# Mutating an antibody against 7,8-dihydroneopterin aldolase

The starting design is an antibody Fv that sits on 7,8-dihydroneopterin aldolase from Actinomycetes, with its heavy chain against a helix and its light chain against neighbouring strands.

Target sequence: MFARHQSASGPTAGRGVRSEHTGAESVRPVRPARRDVIRLMGISAVGHHGVFEAEKREGQPFAVDVVMHVDVAEAAATDDLTKTVNYAEVGDLVAGFIMGEPFDLIETLADRIAGTILQTQPLAGTVEVTVHKPQAPLPHEFHDVQVTVVRDRADLEASR

Starting design: VH: QVQLQESGGGLVNLGGSMTLSCVASGFTFEIAAMSWVRQTPEKTLELVAAIGQFGTRTYYPDTLKGRVTISRDNAKKTLYLQMSSLNFEDTALYYCARFGFLLKSIAYWGQGTTVTVSS VL: DIELTQSPPSLPVSLGDQVSISCRSSQSFPDFNGNTYLHWYLQKPGQSPKLVIYKLSNRFSGVPDRFSGSGSGTDFTLKISRVAAEDLGLYFCSQSDKVSITFGSGTKLEIK

Backbone model:
Amino acid sequence: MFARHQSASGPTAGRGVRSEHTGAESVRPVRPARRDVIRLMGISAVGHHGVFEAEKREGQPFAVDVVMHVDVAEAAATDDLTKTVNYAEVGDLVAGFIMGEPFDLIETLADRIAGTILQTQPLAGTVEVTVHKPQAPLPHEFHDVQVTVVRDRADLEASR
Amino acid sequence: QVQLQESGGGLVNLGGSMTLSCVASGFTFEIAAMSWVRQTPEKTLELVAAIGQFGTRTYYPDTLKGRVTISRDNAKKTLYLQMSSLNFEDTALYYCARFGFLLKSIAYWGQGTTVTVSS
Amino acid sequence: DIELTQSPPSLPVSLGDQVSISCRSSQSFPDFNGNTYLHWYLQKPGQSPKLVIYKLSNRFSGVPDRFSGSGSGTDFTLKISRVAAEDLGLYFCSQSDKVSITFGSGTKLEIK
Repeated sequence: MFARHQSASGPTAGRGVRSEHTGAESVRPVRPARRDVIRLMGISAVGHHGVFEAEKREGQPFAVDVVMHVDVAEAAATDDLTKTVNYAEVGDLVAGFIMGEPFDLIETLADRIAGTILQTQPLAGTVEVTVHKPQAPLPHEFHDVQVTVVRDRADLEASR
Repeated sequence: QVQLQESGGGLVNLGGSMTLSCVASGFTFEIAAMSWVRQTPEKTLELVAAIGQFGTRTYYPDTLKGRVTISRDNAKKTLYLQMSSLNFEDTALYYCARFGFLLKSIAYWGQGTTVTVSS
Repeated sequence: DIELTQSPPSLPVSLGDQVSISCRSSQSFPDFNGNTYLHWYLQKPGQSPKLVIYKLSNRFSGVPDRFSGSGSGTDFTLKISRVAAEDLGLYFCSQSDKVSITFGSGTKLEIK
């Protein structure tokens, strides 16, 4: 689906604080960064990620949750899609990673998804990606196996 | 706003080879899976090849394996199809197509480029 | 591969008619969430195919509500409640399962 998303939110919150014991340097407080987030939850498909040959051959269901830390104040003020994250593109790239080239580790899958979101969505500051592998071939009864990675722009620069 | 512009079709001799190109714009090409779909003179639609966003995973129908190759250049936003050992059944209108992973379908098609195989 | 058999191959109509187009698959193909990715395209003369219905019953953007899709198991139907001139053309059902995409043989909707 290639539908666009428009966000609505209120005014931005303030930022942090400074020092202060001298009158010569009266400095305005730095407002805290906004805490706005965009969530895409439960993007699901069959994938072939895993170390075992049966996993690579047969596949299993995976789900991915994405939380993106984005200041949406300008998008909300102007009603302008170019001032926020393109949700349709993020959803599609996530589904593409699930269905695409297999990785041995879901840690790697989560890391690659997070990095690609940061590369393709410049307005995202921090990205949290959770990969769910509920049918992992373990000998015990369990509900789910999950890996969450958290990446920001400093992490993107370090990996270059 | 999505645009897919095919080129490289034309008349080709039986047994010959050719390469089709598709230049894409209006979307983030490097995250999209792409495909070639052809329409025969009888109006039948057939997938010819598909390629993942990184260029490393490809799919070919069994009837075409060994004589078609799909590739992409993400820097140039261009998709390619190489065909060899062409026969009369390859005469068709060849569409460049963008696959949507969420829809699991083709939502955007180019205008097509015609390949005509003659003796 | 999943084969799609489409009928009828040609469907002559008068404007305003209600019509149905049938598509049958060689096997059912739900994903693990129960979704069946069966789609319908319209190709007008001289144009490329355009998506009309995706995932059984969802109208694509800009498609009028006189179009509806339904189906279960291996039997799928596209219905047009009041055929308009702009609805004439060639209809294809299509499926995606795993890595393959296949198309039905087409149904030409044309004036009697």

Numbering runs sequentially along each chain. Heavy-chain T28, I31, F54, F101, L102 and K104 line the target helix from E89 to M99, and heavy-chain T56 and R57 reach the loop beyond. Light-chain F32 rests on target S44, A45, V46 and P61. Every structure, gain, loss and neutral effect here is computed rather than measured.

Each candidate is built on, and compared with, the best design so far, called the reference.

## Heavy-chain G100→I

Heavy-chain G100, in CDR-H3, grazes target D92. Should we expect isoleucine to improve the binder?

Yes, improvement is predicted, and this candidate becomes the reference. Isoleucine still only grazes D92, but the pose shifts. The contacts do not explain the gain, though replacing flexible glycine may reshape the loop.

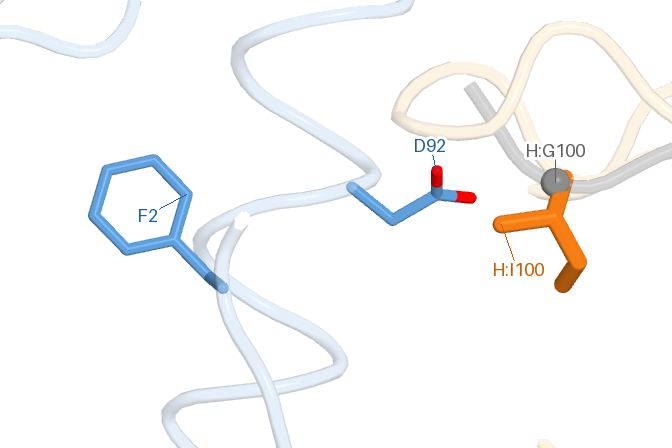
Heavy-chain G100→I, with the old residue gray, the new one orange, and target F2 and D92 blue. Dashes in these pictures mark polar contacts in a single prediction; the text counts only contacts that most of the models share.

## Heavy-chain I31→T, light-chain L56→A and D97→Y

Heavy-chain I31, in CDR-H1, lies against target E89 and L93, while light-chain L56 and D97 make no lasting contact. What is the verdict on threonine, alanine and tyrosine, respectively?

The prediction is neutral, so the reference stays. Threonine keeps L93 but loses E89, and both light-chain positions remain unengaged. Being branched like isoleucine, threonine may be an adequate substitute.

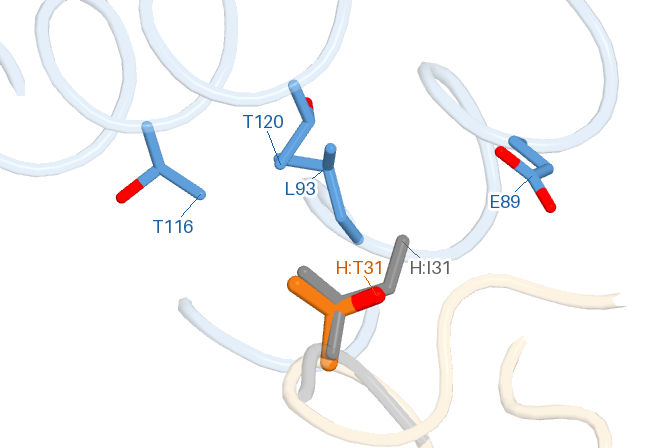
Heavy-chain I31→T beside target E89 and L93.

## Heavy-chain F27→H, I31→L and F101→N

Heavy-chain F27 brushes target E89, and heavy-chain I31 meets E89 and L93. In CDR-H3, F101 covers target D92, A95, G96 and M99, its backbone hydrogen-bonding to D92. What happens to affinity when all three change?

Predicted affinity falls sharply, and the candidate is dropped. No reliable pose emerges. Losing the aromatic ring is a plausible cause, but this candidate cannot separate the mutations.

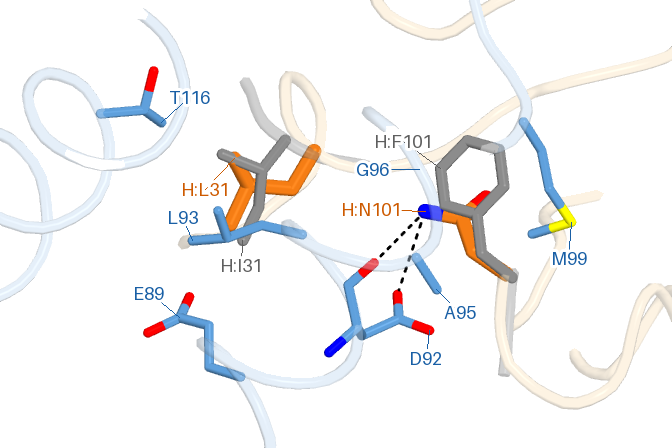
Heavy-chain F101→N and I31→L with target E89, D92, L93 and M99.

## Heavy-chain Y108→I

Heavy-chain Y108, in CDR-H3, has no stable target contact. Would isoleucine improve the binder?

No, little change is expected, and tyrosine stays. Isoleucine is equally unengaged, which probably explains the tolerance. Elsewhere, heavy-chain Q53 gains a hydrogen bond to the target G96 backbone, while heavy-chain T28 loses its packing against target T120.

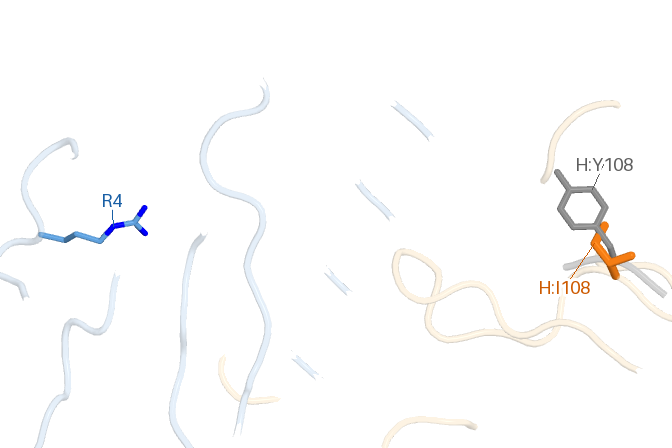
Heavy-chain Y108→I with target R4.

## Heavy-chain I31→K

Heavy-chain I31 offers a compact hydrocarbon surface to target E89 and L93. What is the verdict on lysine?

It is predicted to be strongly detrimental and is discarded. The antibody cannot be placed with confidence. Although E89 is acidic, a long, charged side chain probably fits poorly beside nonpolar L93.

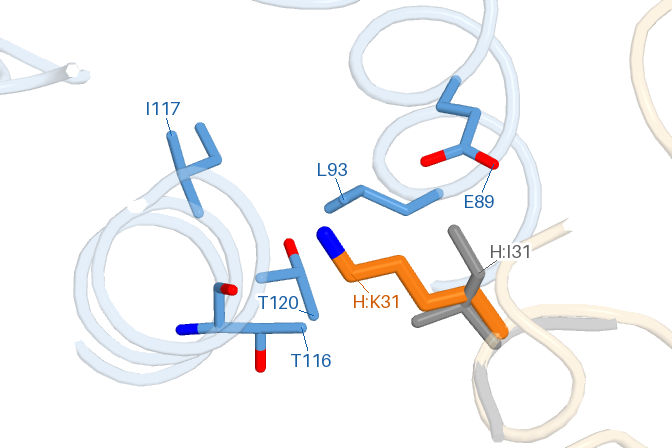
Heavy-chain I31→K, overlaid on the reference pose, with target E89 and L93.

## Heavy-chain F101→E

Heavy-chain F101 spans target D92, A95, G96 and M99. What happens to affinity with glutamate here?

Modelled affinity drops steeply, so phenylalanine remains. The pose is too uncertain to assign contacts. Glutamate removes the ring and could bring negative charge near D92, and either may hurt.

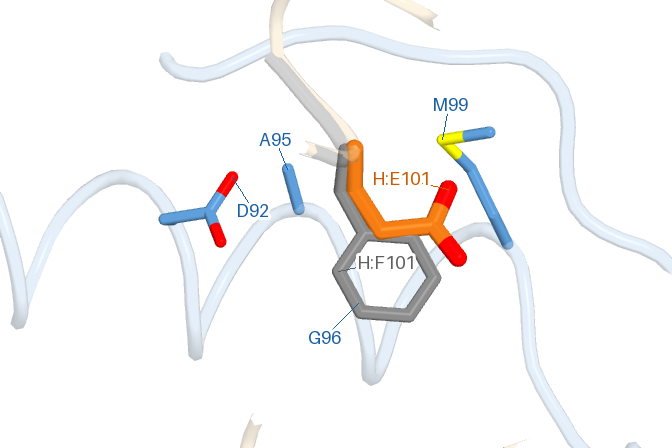
Heavy-chain F101→E, overlaid on the reference pose, with target D92, A95, G96 and M99.

## Heavy-chain T28→K

Heavy-chain T28, in CDR-H1, hydrogen-bonds to target E89 through backbone and side chain, and touches T120. Should lysine improve the binder?

No meaningful change is predicted, and the reference stands. Lysine packs against both residues, forming a salt bridge with E89 and a hydrogen bond to the T120 backbone. Light-chain F32 also regains target A45. The new interactions seem only to replace those lost.

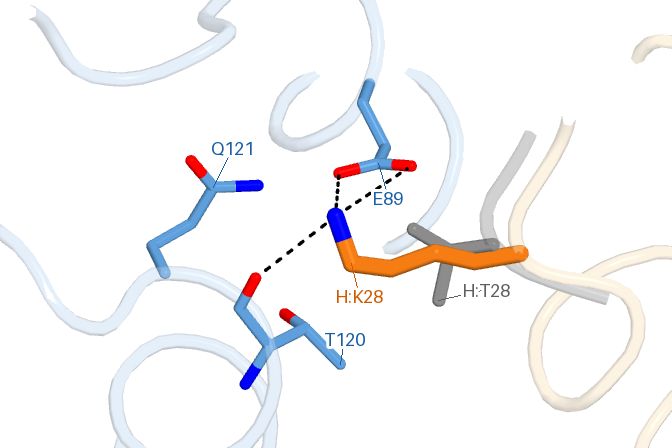
Heavy-chain T28→K near target E89, T120 and Q121.

## Heavy-chain F101→G

Heavy-chain F101 holds the target helix through both its ring and its backbone bond to D92. How does glycine, with only a backbone, fare?

It is computed to be far worse and is rejected. No dependable pose remains. Since glycine adds no charge, the missing ring is the likeliest common cause of the declines at this position.

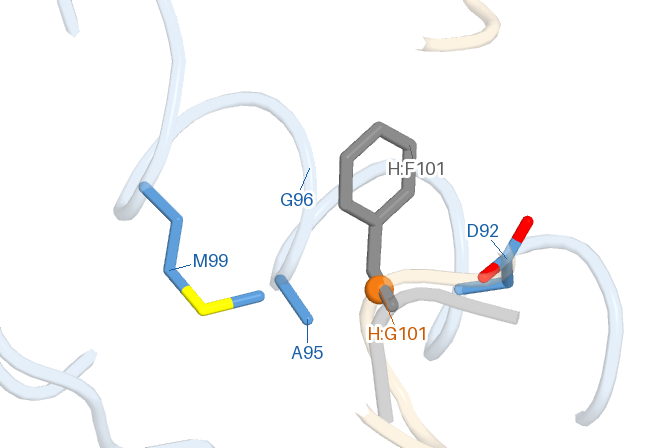
Heavy-chain F101→G with target D92, A95, G96 and M99.

## Light-chain F32→L

In the reference, light-chain F32 of CDR-L1 leans on target V46 and P61. What does leucine do to affinity?

Predicted affinity rises, and this candidate becomes the reference. Leucine meets target V46 and G59, while light-chain D31 and N33 settle onto V46 and P61, respectively. A smaller hydrophobic side chain may let the loop sit closer.

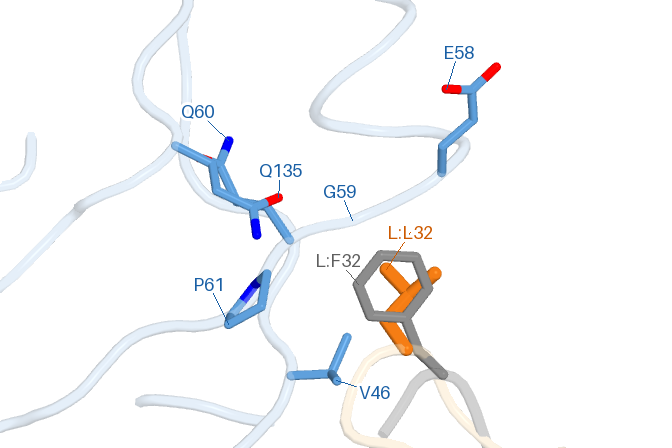
Light-chain F32→L among target V46, G59, Q60 and P61.

## Light-chain L32→S

Light-chain L32 now contacts target V46 and G59. Should the still smaller serine improve matters?

No, a decline is expected, so leucine is kept. Serine only skims V46, and light-chain D31 and N33 lose their new contacts. The position apparently needs some nonpolar bulk to seat the loop.

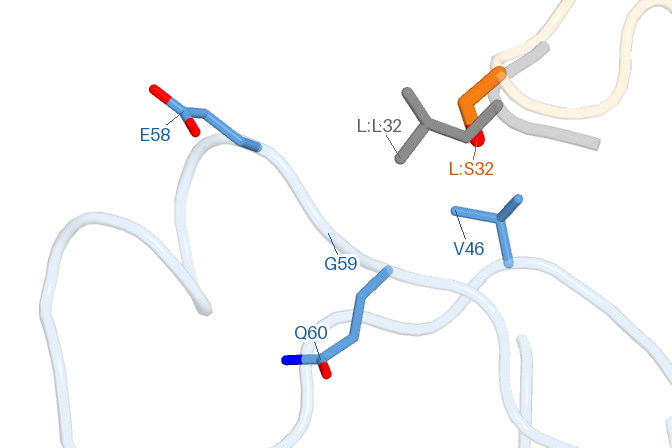
Light-chain L32→S beside target V46 and G59.

## Heavy-chain T56→K

Heavy-chain T56, in CDR-H2, hydrogen-bonds to target E101. What is the verdict on lysine?

It is neutral in the prediction and is not adopted. Despite its opposite charge, lysine hardly touches E101, suggesting that the original bond contributes little.

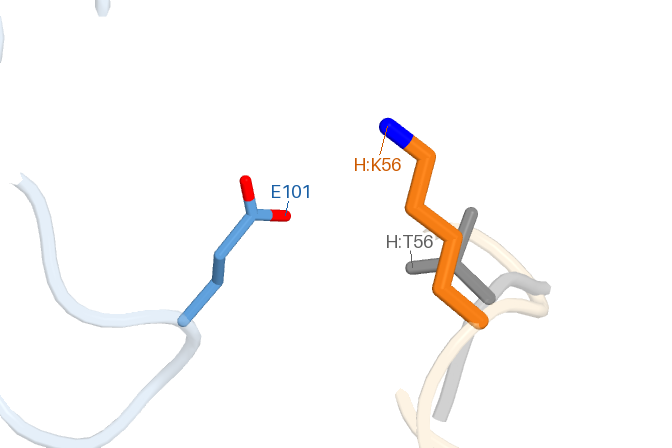
Heavy-chain T56→K with target E101.

## Heavy-chain E30→F and F54→S, light-chain N33→L

Heavy-chain E30, in CDR-H1, has no persistent contact. Heavy-chain F54 rests on target F97, and light-chain N33 on target P61. How does affinity respond to these mutations together?

Computed affinity rises, and all three enter the reference. Heavy-chain F30 lies across target T116, Q119 and T120, while heavy-chain S54 leaves F97 and grazes E101. Light-chain L33 covers target S44, A45, V46 and P61.

Elsewhere, heavy-chain Q53 hydrogen-bonds to the target G96 backbone, heavy-chain F99 meets target M99, and heavy-chain T28 loses its backbone bond to E89. Broader nonpolar packing probably helps, but no single mutation can take the credit.

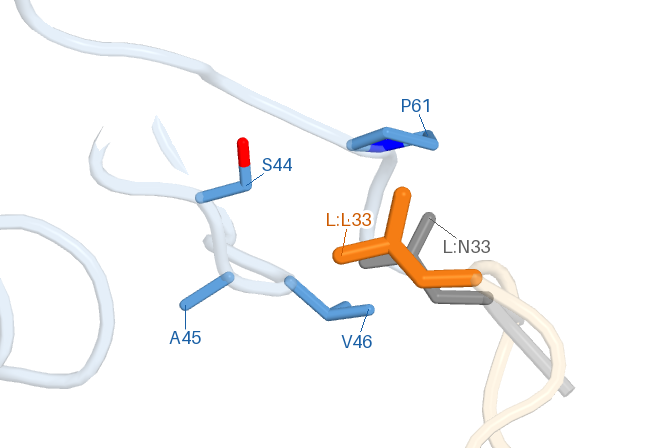
Light-chain N33→L with target S44, A45, V46 and P61.

## Light-chain S61→N

Light-chain S61, in CDR-L2, just reaches target R4. Should we expect better from asparagine?

No, the prediction is about the same, and serine stays. Asparagine makes no steady contact, so this position is probably peripheral.

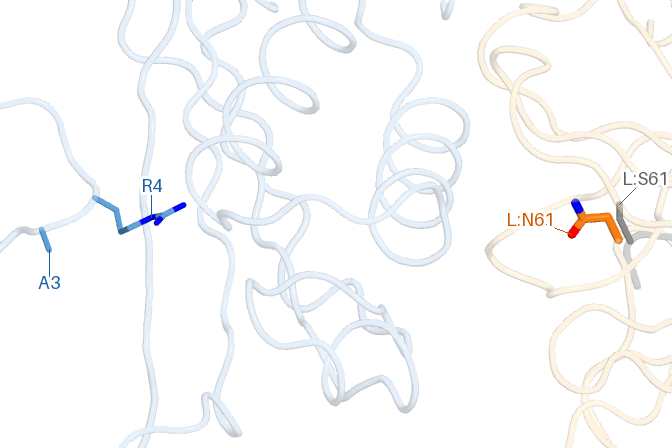
Light-chain S61→N with target A3 and R4.

## Heavy-chain L103→I

Heavy-chain L103, in CDR-H3, sits against target F2. What is the verdict on its isomer, isoleucine?

The modelled effect is neutral, leaving the reference unchanged. The contact disappears, perhaps cheaply because neighbouring loop residues also reach F2.

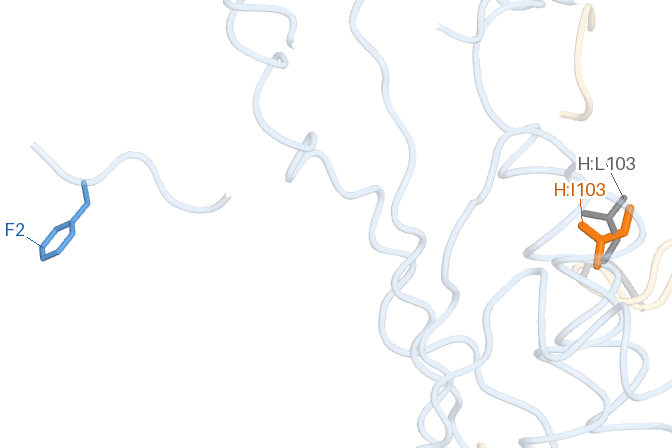
Heavy-chain L103→I beside target F2.

## Heavy-chain I100→P

In the current reference, heavy-chain I100 also packs against target F2. What happens to affinity with proline?

Predicted affinity falls, and isoleucine is retained. Proline loses F2 and only brushes target D92, while heavy-chain F99 loses target M99. Proline's constrained backbone may distort CDR-H3.

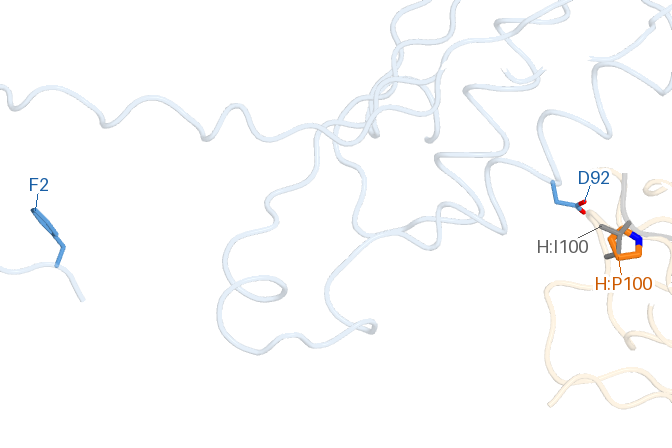
Heavy-chain I100→P with target F2 and D92.

## Light-chain L33→F

Light-chain L33 covers target S44, A45, V46 and P61. Would the larger phenylalanine improve the binder?

No real change is expected, so leucine stays. The ring touches the same residues, while light-chain D31 loses V46. Either hydrophobic side chain seems sufficient for this patch.

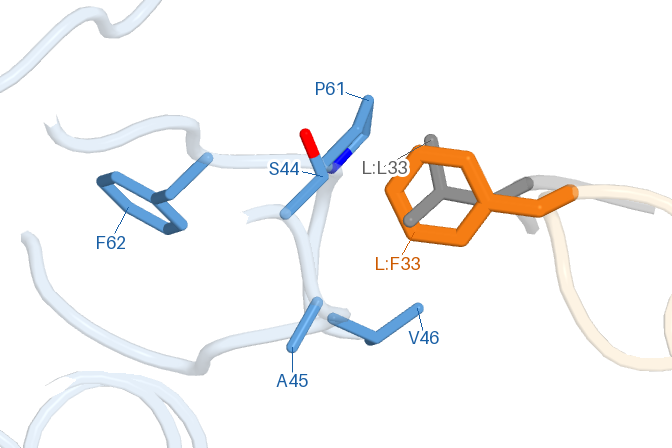
Light-chain L33→F with target S44, A45, V46 and P61.

## Heavy-chain I31→R

Heavy-chain I31 still rests on target E89 and L93. What is the verdict on arginine?

It is predicted to be highly detrimental and is not kept. Arginine trades those partners for target F97 and T116, and heavy-chain F30 loses target Q119. With threonine tolerated and lysine not, the site appears to disfavor length, positive charge or both.

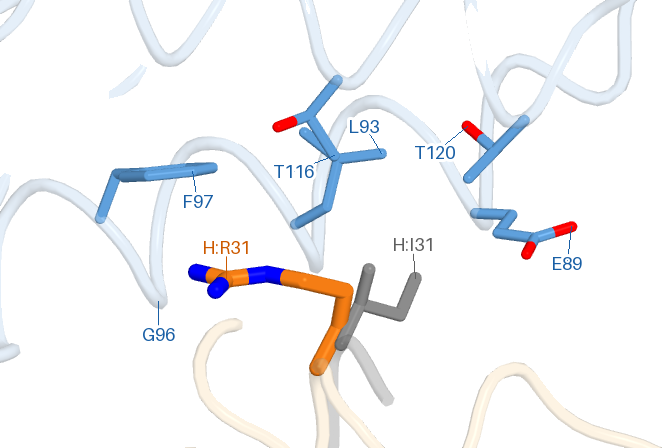
Heavy-chain I31→R among target E89, L93, F97 and T116.

## The final design and what the target wants

The best design carries heavy-chain E30→F, F54→S and G100→I with light-chain F32→L and N33→L. It is predicted to be far better than the start, with a confidently modelled interface.

Final design: VH: QVQLQESGGGLVNLGGSMTLSCVASGFTFFIAAMSWVRQTPEKTLELVAAIGQSGTRTYYPDTLKGRVTISRDNAKKTLYLQMSSLNFEDTALYYCARFIFLLKSIAYWGQGTTVTVSS VL: DIELTQSPPSLPVSLGDQVSISCRSSQSFPDLLGNTYLHWYLQKPGQSPKLVIYKLSNRFSGVPDRFSGSGSGTDFTLKISRVAAEDLGLYFCSQSDKVSITFGSGTKLEIK

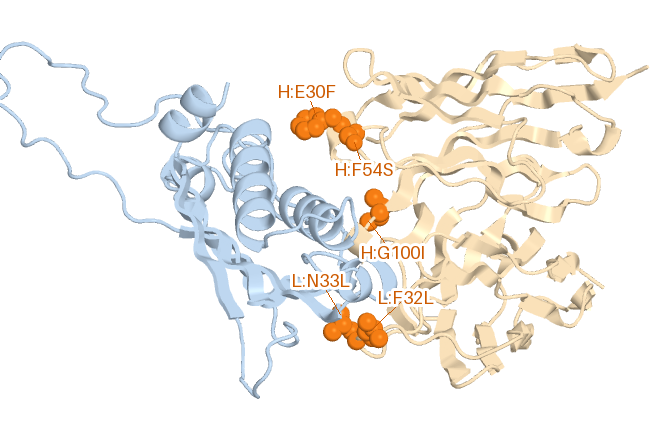
The final complex, with the target pale blue, the binder pale orange, and side chains that differ from the start as orange spheres.

The predictions favor a hydrophobic CDR-H3 on the target helix. Heavy-chain F101 supplies a ring over A95, G96 and M99, and its backbone joins that of heavy-chain L102 in bonding to target D92. At heavy-chain 100, isoleucine is preferred to glycine or proline.

On one flank, they favor a compact residue at heavy-chain 31 against target L93. Heavy-chain F30 extends the packing to T116, Q119 and T120, though its separate contribution is untested. On the other, the strands around target V46 suit leucine at light-chain 32 and either leucine or phenylalanine at light-chain 33.

Lysines at heavy-chain 28 or 56 bring no predicted gain despite nearby target glutamates. The predictions argue against removing the heavy-chain F101 ring, placing lysine or arginine at heavy-chain 31, or shrinking light-chain 32 to serine.